The target is a putative Se/S carrier protein-like domain-containing protein from Clostridia.

Target sequence: MENYYCIVTFHTTNHALNFEKAMKEKDIDVKLMPVPRQVSSSCGTAAQFPCSMKREIVNICGEKHIEIDEIHKIYQKESNSLLSKLFKASK

Starting binder sequence: SRREEAEIARELAEDFIDMLFYPYPSEEKKEEMIDVIERFLERNPRILDRFIRFMEEFRRRYEFDRESEDFRRRMEFLERLLERLERLRRRQ

Folding the sequences together gives this model.
């Protein structure tokens, strides 16, 4: 299990929907999500994708003319989050 | 203090949102986390009120096409949590 995950951002919600449809057609597991708080974006929707498939996903977007904005790694602060501390205390 | 309570509520809301969209808590573990949040907020009514406000603000701002099944399922956790917390707030 990695301590980060990968997202792609978009300029518009329609771009995010087009991305999701194209990846479903290729059987690539992506999940639309709100843009995480660490990321600034003009569109509030991002897609989570497997980090190992970054190059393949970028190539597909180029081939199918699917516009994306930026790709980010989002690091999880597992040990210090307030929720994590409360969860551990409950155990 | 009230500033500290607001910051705790914001931090907890942000942690919950991150959990909601991360791939790795199982559904069972997510249910356990909701219970933990509810117990903490039950003991902390000022934080409860602010937490609800932050979560409602998030829900209102985060709008996109609901055709995605994954989005709908993850938002179900948010809706379940908010329903339980609203009932808890009414009792206080």
């Amino acid at each position: 299990m990695e301590n980060y995950y990968c997202i792609v951002t978009f300029h518009t919600t329609n771009h995010a929907l087009n991305f999701e449809k194209a990846m479903k057609e290729k059987d690539i597991d992506v999940k639309l999500m709100p843009v995480p708080r660490q990321v600034s974006s003009s569109c509030g929707t991002a897609a989570q994708f497997p980090c190992s498939m970054k190059r393949e996903i970028v190539n597909i977007c180029g081939e199918k003319h699917i516009e994306i904005d930026e790709i980010h790694k989002i690091y999880q602060k597992e040990s210090n989050s307030l929720l994590s501390k409360l969860f551990k205390a409950s155990k | 203090s009230r500033r500290e309570e607001a910051e705790i509520a914001r931090e907890l809301a942000e942690d919950f949102i991150d959990m909601l969209f991360y791939p790795y808590p199982s559904e069972e573990k997510k249910e356990e986390m909701i219970d933990v949040i509810e117990r903490f907020l039950e003991r902390n009514p000022r934080i409860l009120d602010r937490f609800i406000r932050f979560m409602e603000e998030f829900r209102r701002r985060y709008e996109f096409d609901r055709e995605s099944e994954d989005f709908r399922r993850r938002m179900e956790f948010l809706e379940r949590l908010l329903e339980r917390l609203e009932r808890l707030r009414r009792r206080q």

All structures and changes in binding described here were computed, not measured.

The first candidate combined Phe21Leu, Pro23Asn and Ser68Asn, and predicted affinity fell. In the starting binder, which remained the template, Phe21 lay against the target's Met33 and Pro34, Pro23 met its Gln48, and Ser68 hydrogen-bonded to its Glu20. The candidate could not be placed reliably, so no single substitution could be blamed.

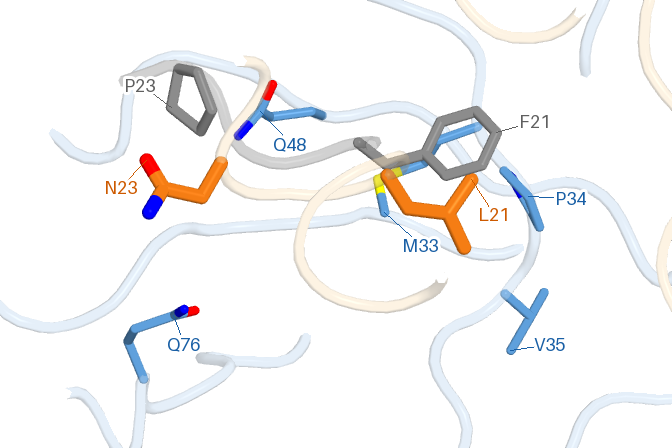
Pro23Asn and Phe21Leu are overlaid on the template's pose, with old side chains gray, new ones orange, and target residues, including Met33, Pro34 and Gln48, blue. The close-ups each come from a single predicted structure, whose polar contacts are dashed; the discussion ignores those that don't recur across predictions.

With Met19Glu and Glu67Arg, the modelled interaction got stronger, and this became the template. Met19, in helix 1, had rested on target Leu83, which Glu19 only grazed, while position 67 had no lasting contact either way. Binder Tyr62 gained a hydrogen bond to the target's Gly44 backbone and Arg74 left its Lys31, but these shifts did not clearly explain the gain.

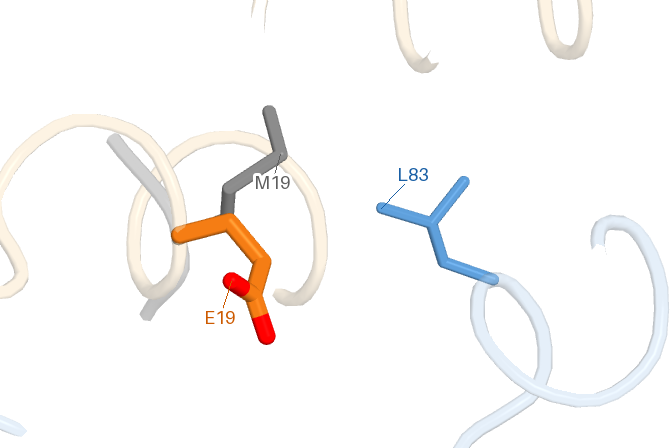
Met19Glu is shown beside target Leu83.

Glu11Thr, Phe21Ile and Lys29Glu together had a negative predicted effect. Glu11 had leaned on the target's Leu82, Phe21 on its Met33 and Pro34, and Lys29 on its Phe87. Disturbing several nonpolar contacts at once may have been costly, though no dependable pose emerged to show it.

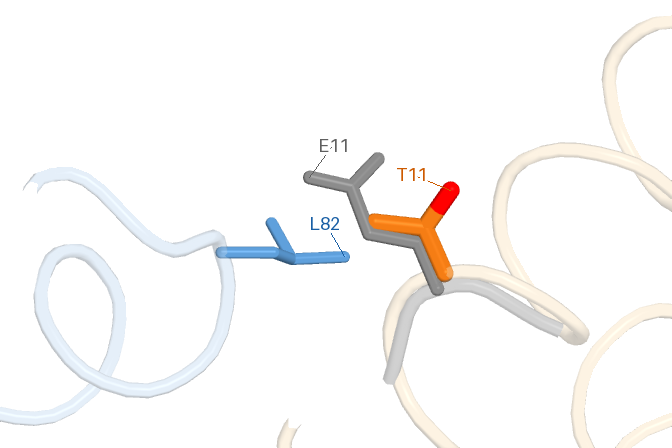
Glu11Thr is overlaid on the template's pose near target Leu82.

Phe77Val raised predicted affinity sharply and was carried forward. Neither side chain at this helix 4 position steadily touched the target. Elsewhere, binder Ser68 gained a hydrogen bond to target Glu20, and binder Asp70 left target Lys31. The smaller residue may have let the helices settle differently, but direct contacts offered no explanation.

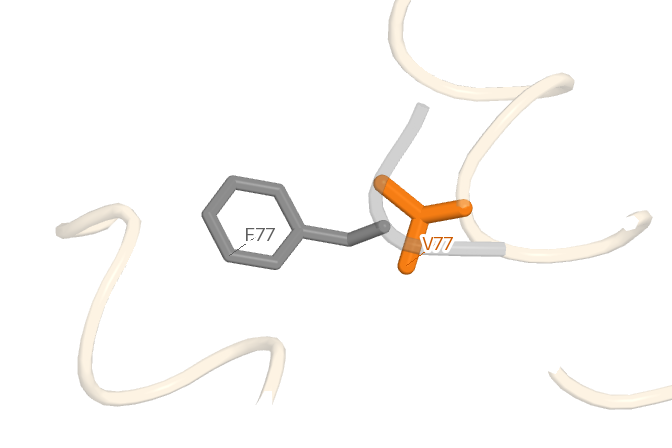
Phe77Val is shown with no target residue near enough to draw.

After Pro23Glu, the candidate was expected to be a much weaker binder. This loop proline had no steady target contact in the template, yet replacing it left no trustworthy pose. Proline restricts the backbone, so it may have held the loop in shape; the new charge could also have been unfavorable.

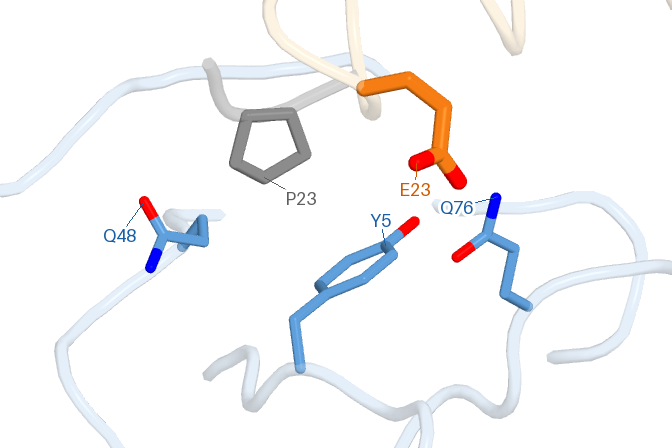
Pro23Glu is overlaid on the template's pose near target Tyr5, Gln48 and Gln76.

Phe21Val, Tyr24Glu and Asp65Thr strengthened the modelled interaction, and all entered the template. Val21 kept the target's Met33 and Pro34 and also reached its Pro36, while binder Ile17 joined in on Pro34. Position 24 lost its hydrogen bond to target Gln48, and Thr65 preserved one to target Thr45. Compact valine may have suited the rigid prolines, although its contribution was not isolated.

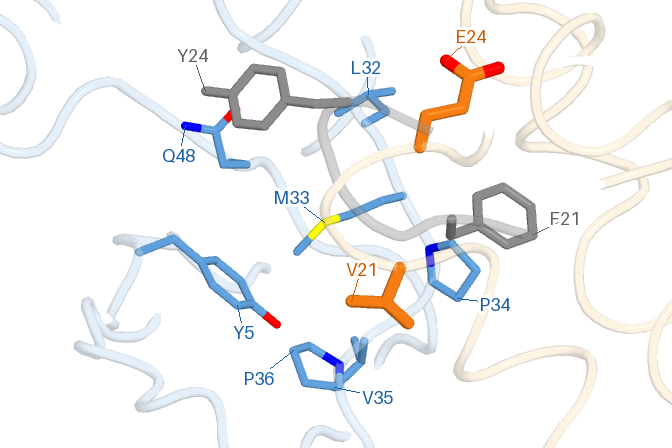
Phe21Val and Tyr24Glu appear with target Met33, Pro34, Pro36 and Gln48.

Lys29Ile left predicted affinity about the same and was not kept. In helix 2, the lysine had lain along target Phe87, which isoleucine merely brushed. A new hydrogen bond from binder Asp18 to the target's Arg37 backbone may have offset lost packing.

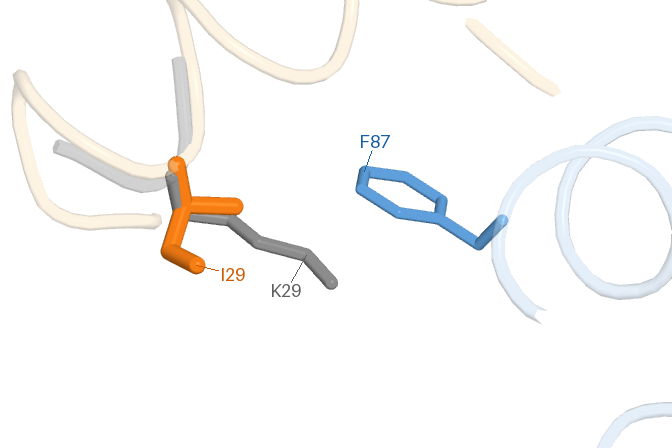
Lys29Ile is shown beside target Phe87.

For Glu19Met, Asp70Arg and Phe71Leu, the predicted effect was strongly negative. Asp70 had formed a salt bridge with the target's Lys24, despite sitting near its like-charged Glu20, and Phe71 had covered its Leu32 and Met33. Since Met19 simply restored a starting residue, the charge reversal and lost ring in helix 4 seemed likelier causes, but the candidate's placement was too uncertain to tell.

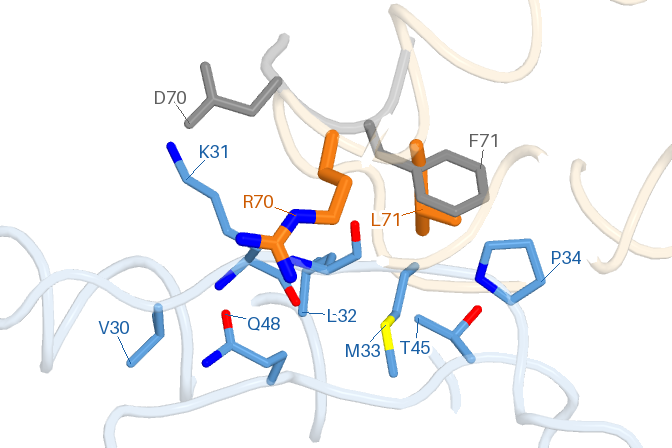
Asp70Arg and Phe71Leu are overlaid on the template's pose near target Lys31, Leu32 and Met33.

Val36Ile made little difference to the modelled interaction, so the template stood. Both side chains sat against the target's Leu86 and Phe87, and isoleucine also reached its Ser90. This helix 2 site apparently had room for an extra carbon without rewarding it.

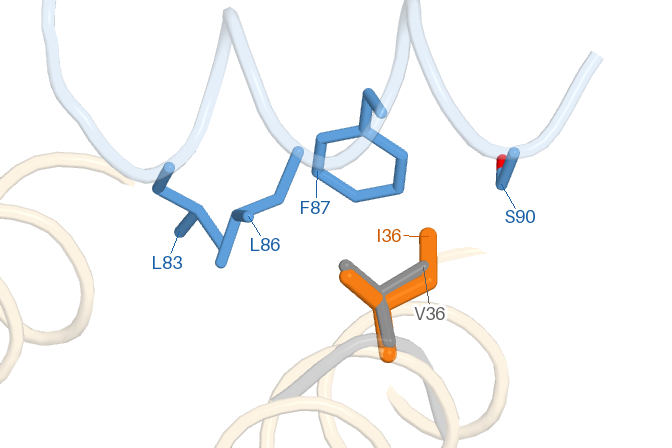
Val36Ile appears with target Leu83, Leu86, Phe87 and Ser90.

The candidate carrying Val21Phe, Glu24His and Asp70Glu was expected to be a weaker binder. Position 21 lost target Pro36 and binder Ile17 lost target Pro34, reversing the earlier gains and again hinting that valine fitted better. However, Glu70 also traded the salt bridge with the target's Lys24 for contact with its Lys31, so the cause stayed ambiguous. His24 made no lasting contact.

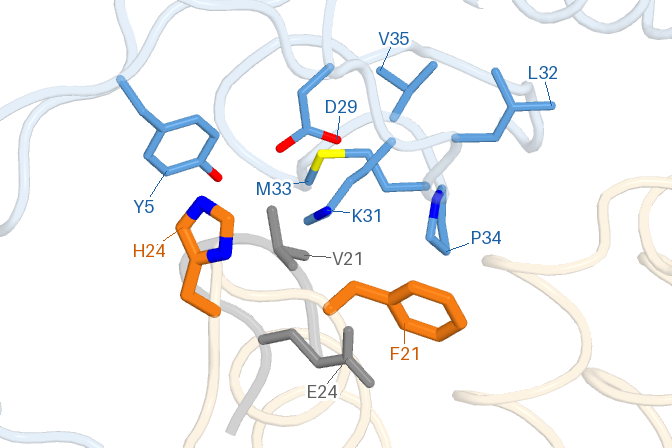
Val21Phe and Glu24His appear with target Tyr5, Lys31, Met33 and Pro34.

Glu14Trp with Ile17Phe lowered predicted affinity steeply. Trp14 lay against target Arg37 in place of a backbone hydrogen bond, while Phe17 still met target Pro34. Despite some new contacts elsewhere, binder Glu11 lost target Leu82, and binder Phe64 lost target Asn14 and Leu17. The bulky rings on helix 1 may have shifted how the binder sat.

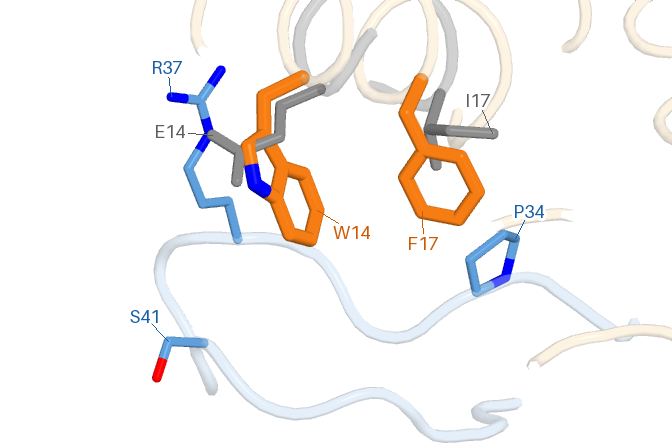
Glu14Trp and Ile17Phe are shown with target Pro34, Arg37 and Ser41.

Asp15Glu made the modelled interaction much weaker. From helix 1, Asp15 had both salt-bridged the target's Arg37 and hydrogen-bonded to the backbone of its Leu82 and Leu83. Glutamate kept the hydrogen bonds but lost the bridge, which passed to binder Glu14. With charge unchanged, aspartate's shorter reach was probably what let it do both jobs.

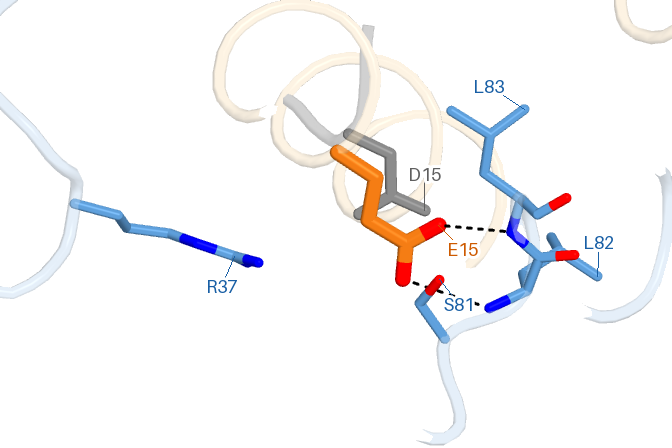
Asp15Glu is shown among target Arg37, Ser81, Leu82 and Leu83.

Pairing Asp15Asn with Met33Val had a large negative predicted effect. Neutral Asn15 likewise kept the backbone hydrogen bonds without the bridge to target Arg37, while binder position 33 still touched target Phe87. This suggested that position 15 needed charge as well as length, though the valine may have contributed.

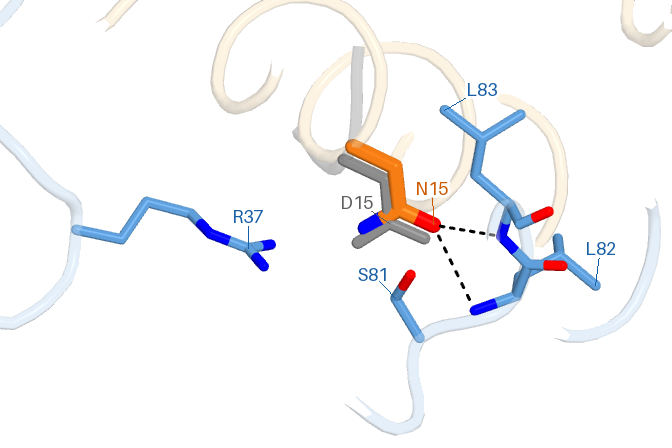
Asp15Asn appears with target Arg37, Ser81, Leu82 and Leu83.

With Ile37Met, Tyr62Gln and Thr65Ser, predicted affinity fell sharply. Ile37 had contacted the target's Leu83, Tyr62 its Pro34, and Thr65 its Thr45. Aromatic rings often stack well on proline, making the lost tyrosine a plausible cause, but no reliable pose was found and the substitutions were not separated.

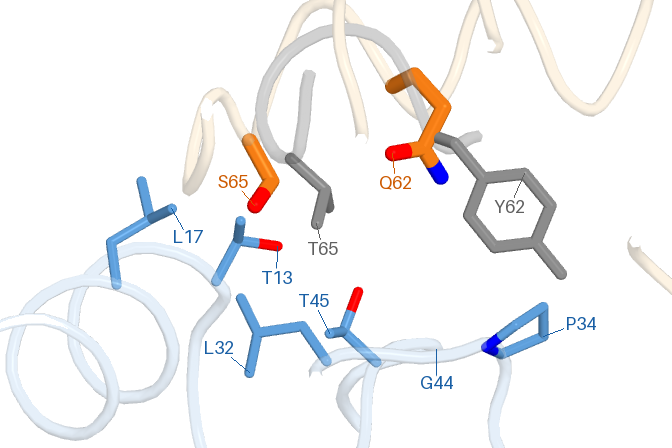
Thr65Ser and Tyr62Gln are overlaid on the template's pose near target Pro34, Gly44 and Thr45.

The predicted effect of Phe64Asn was roughly neutral, and it was not adopted. The helix 3 phenylalanine had spanned target Thr13, Asn14 and Leu17, whereas asparagine touched only Thr13. A new hydrogen bond from binder Arg67 to target Asn14 may have compensated on this partly polar surface.

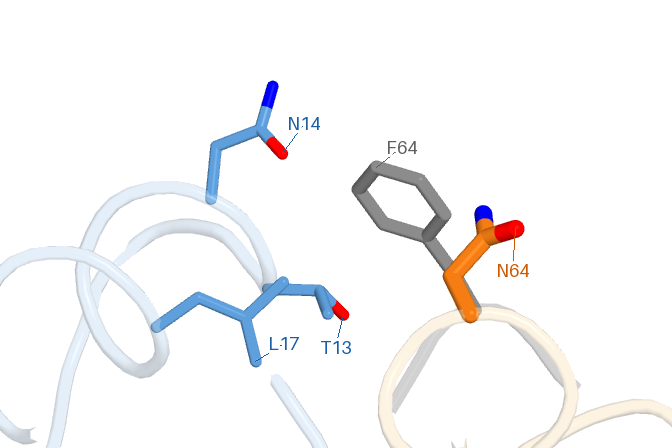
Phe64Asn is shown with target Thr13, Asn14 and Leu17.

Phe71Ala was expected to give a far weaker binder. The ring had pressed against the target strand at Leu32 and Met33, but alanine scarcely reached Leu32. Binder Val21 and Phe64 also lost contacts, suggesting that this large hydrophobic side chain helped seat the wider interface.

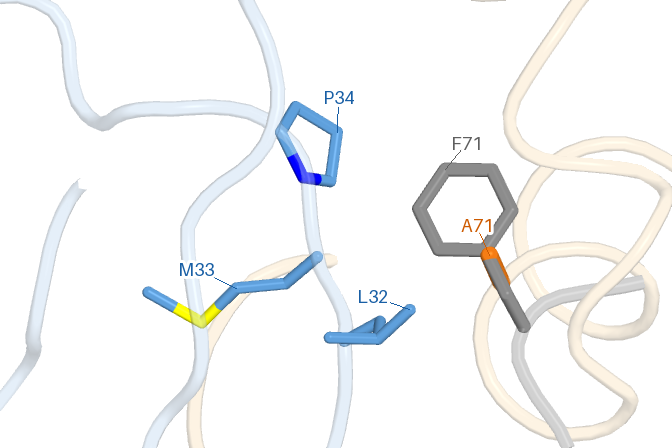
Phe71Ala appears beside target Leu32, Met33 and Pro34.

Leu20Phe greatly weakened the modelled interaction. The helix 1 leucine had only skimmed target Met33 and Pro34, and phenylalanine made no steady contact. Its neighbor Val21 lost target Pro34 and Pro36, so the larger ring may have disturbed the helix's position.

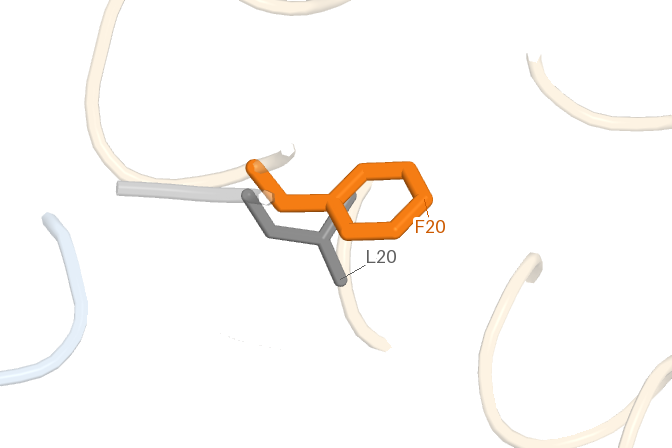
Leu20Phe is shown with no target residue within drawing distance.

Phe64Tyr with Arg74Phe lowered predicted affinity. Tyr64 kept the existing packing and added a hydrogen bond to target Asn14. Arg74 had hydrogen-bonded to the target's Leu32 backbone and rested on its Met33, whereas Phe74, unable to donate that bond, met its Pro34. Together with packing lost by binder Ile17, Asp18 and Val21, this may have outweighed the gains.

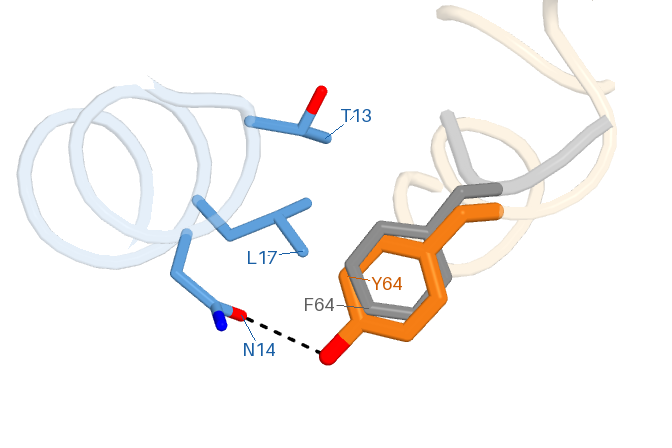
Phe64Tyr appears with target Thr13, Asn14 and Leu17.

The best design overall carried Met19Glu, Phe21Val, Tyr24Glu, Asp65Thr, Glu67Arg and Phe77Val. Its interface was modelled with confidence, and it was expected to be a much stronger binder than the starting design.

Final binder sequence: SRREEAEIARELAEDFIDELVYPEPSEEKKEEMIDVIERFLERNPRILDRFIRFMEEFRRRYEFTRRSEDFRRRMEVLERLLERLERLRRRQ

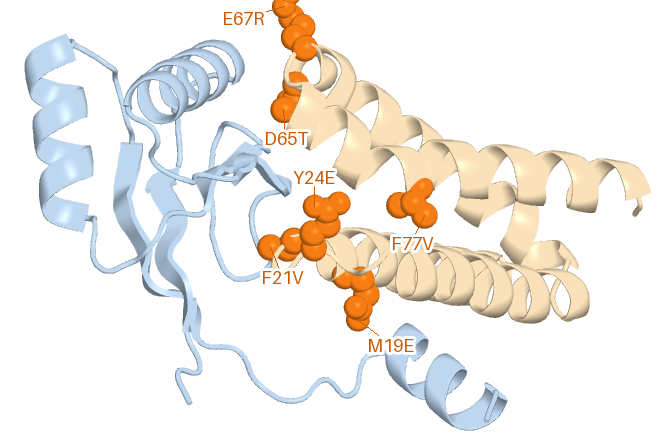
The whole final complex is shown with the target pale blue, the binder pale orange, and side chains that differ from the start as orange spheres.

Against this target, the predictions favored a short acid at binder position 15, linking the target's Arg37 to the backbone of its Leu82 and Leu83. On the target's Leu32 to Pro36 stretch, they favored a large hydrophobic ring at 71 and, less certainly, compact Val21, aromatic Tyr62 and hydrogen-bonding Arg74. Nonpolar binder residues 12, 33, 36, 37 and 40 covered the target's Leu82, Leu83, Leu86 and Phe87. Away from firm contact, the predictions preferred valine to phenylalanine at binder position 77, along with keeping Pro23 and Leu20, while positions 29, 36 and 64 each tolerated a substitution. They argued against lengthening Asp15 or shrinking Phe71 and, on the evidence of combined substitutions only, against neutralizing Asp15, reversing the charge at 70, or placing bulky rings at 14 and 17.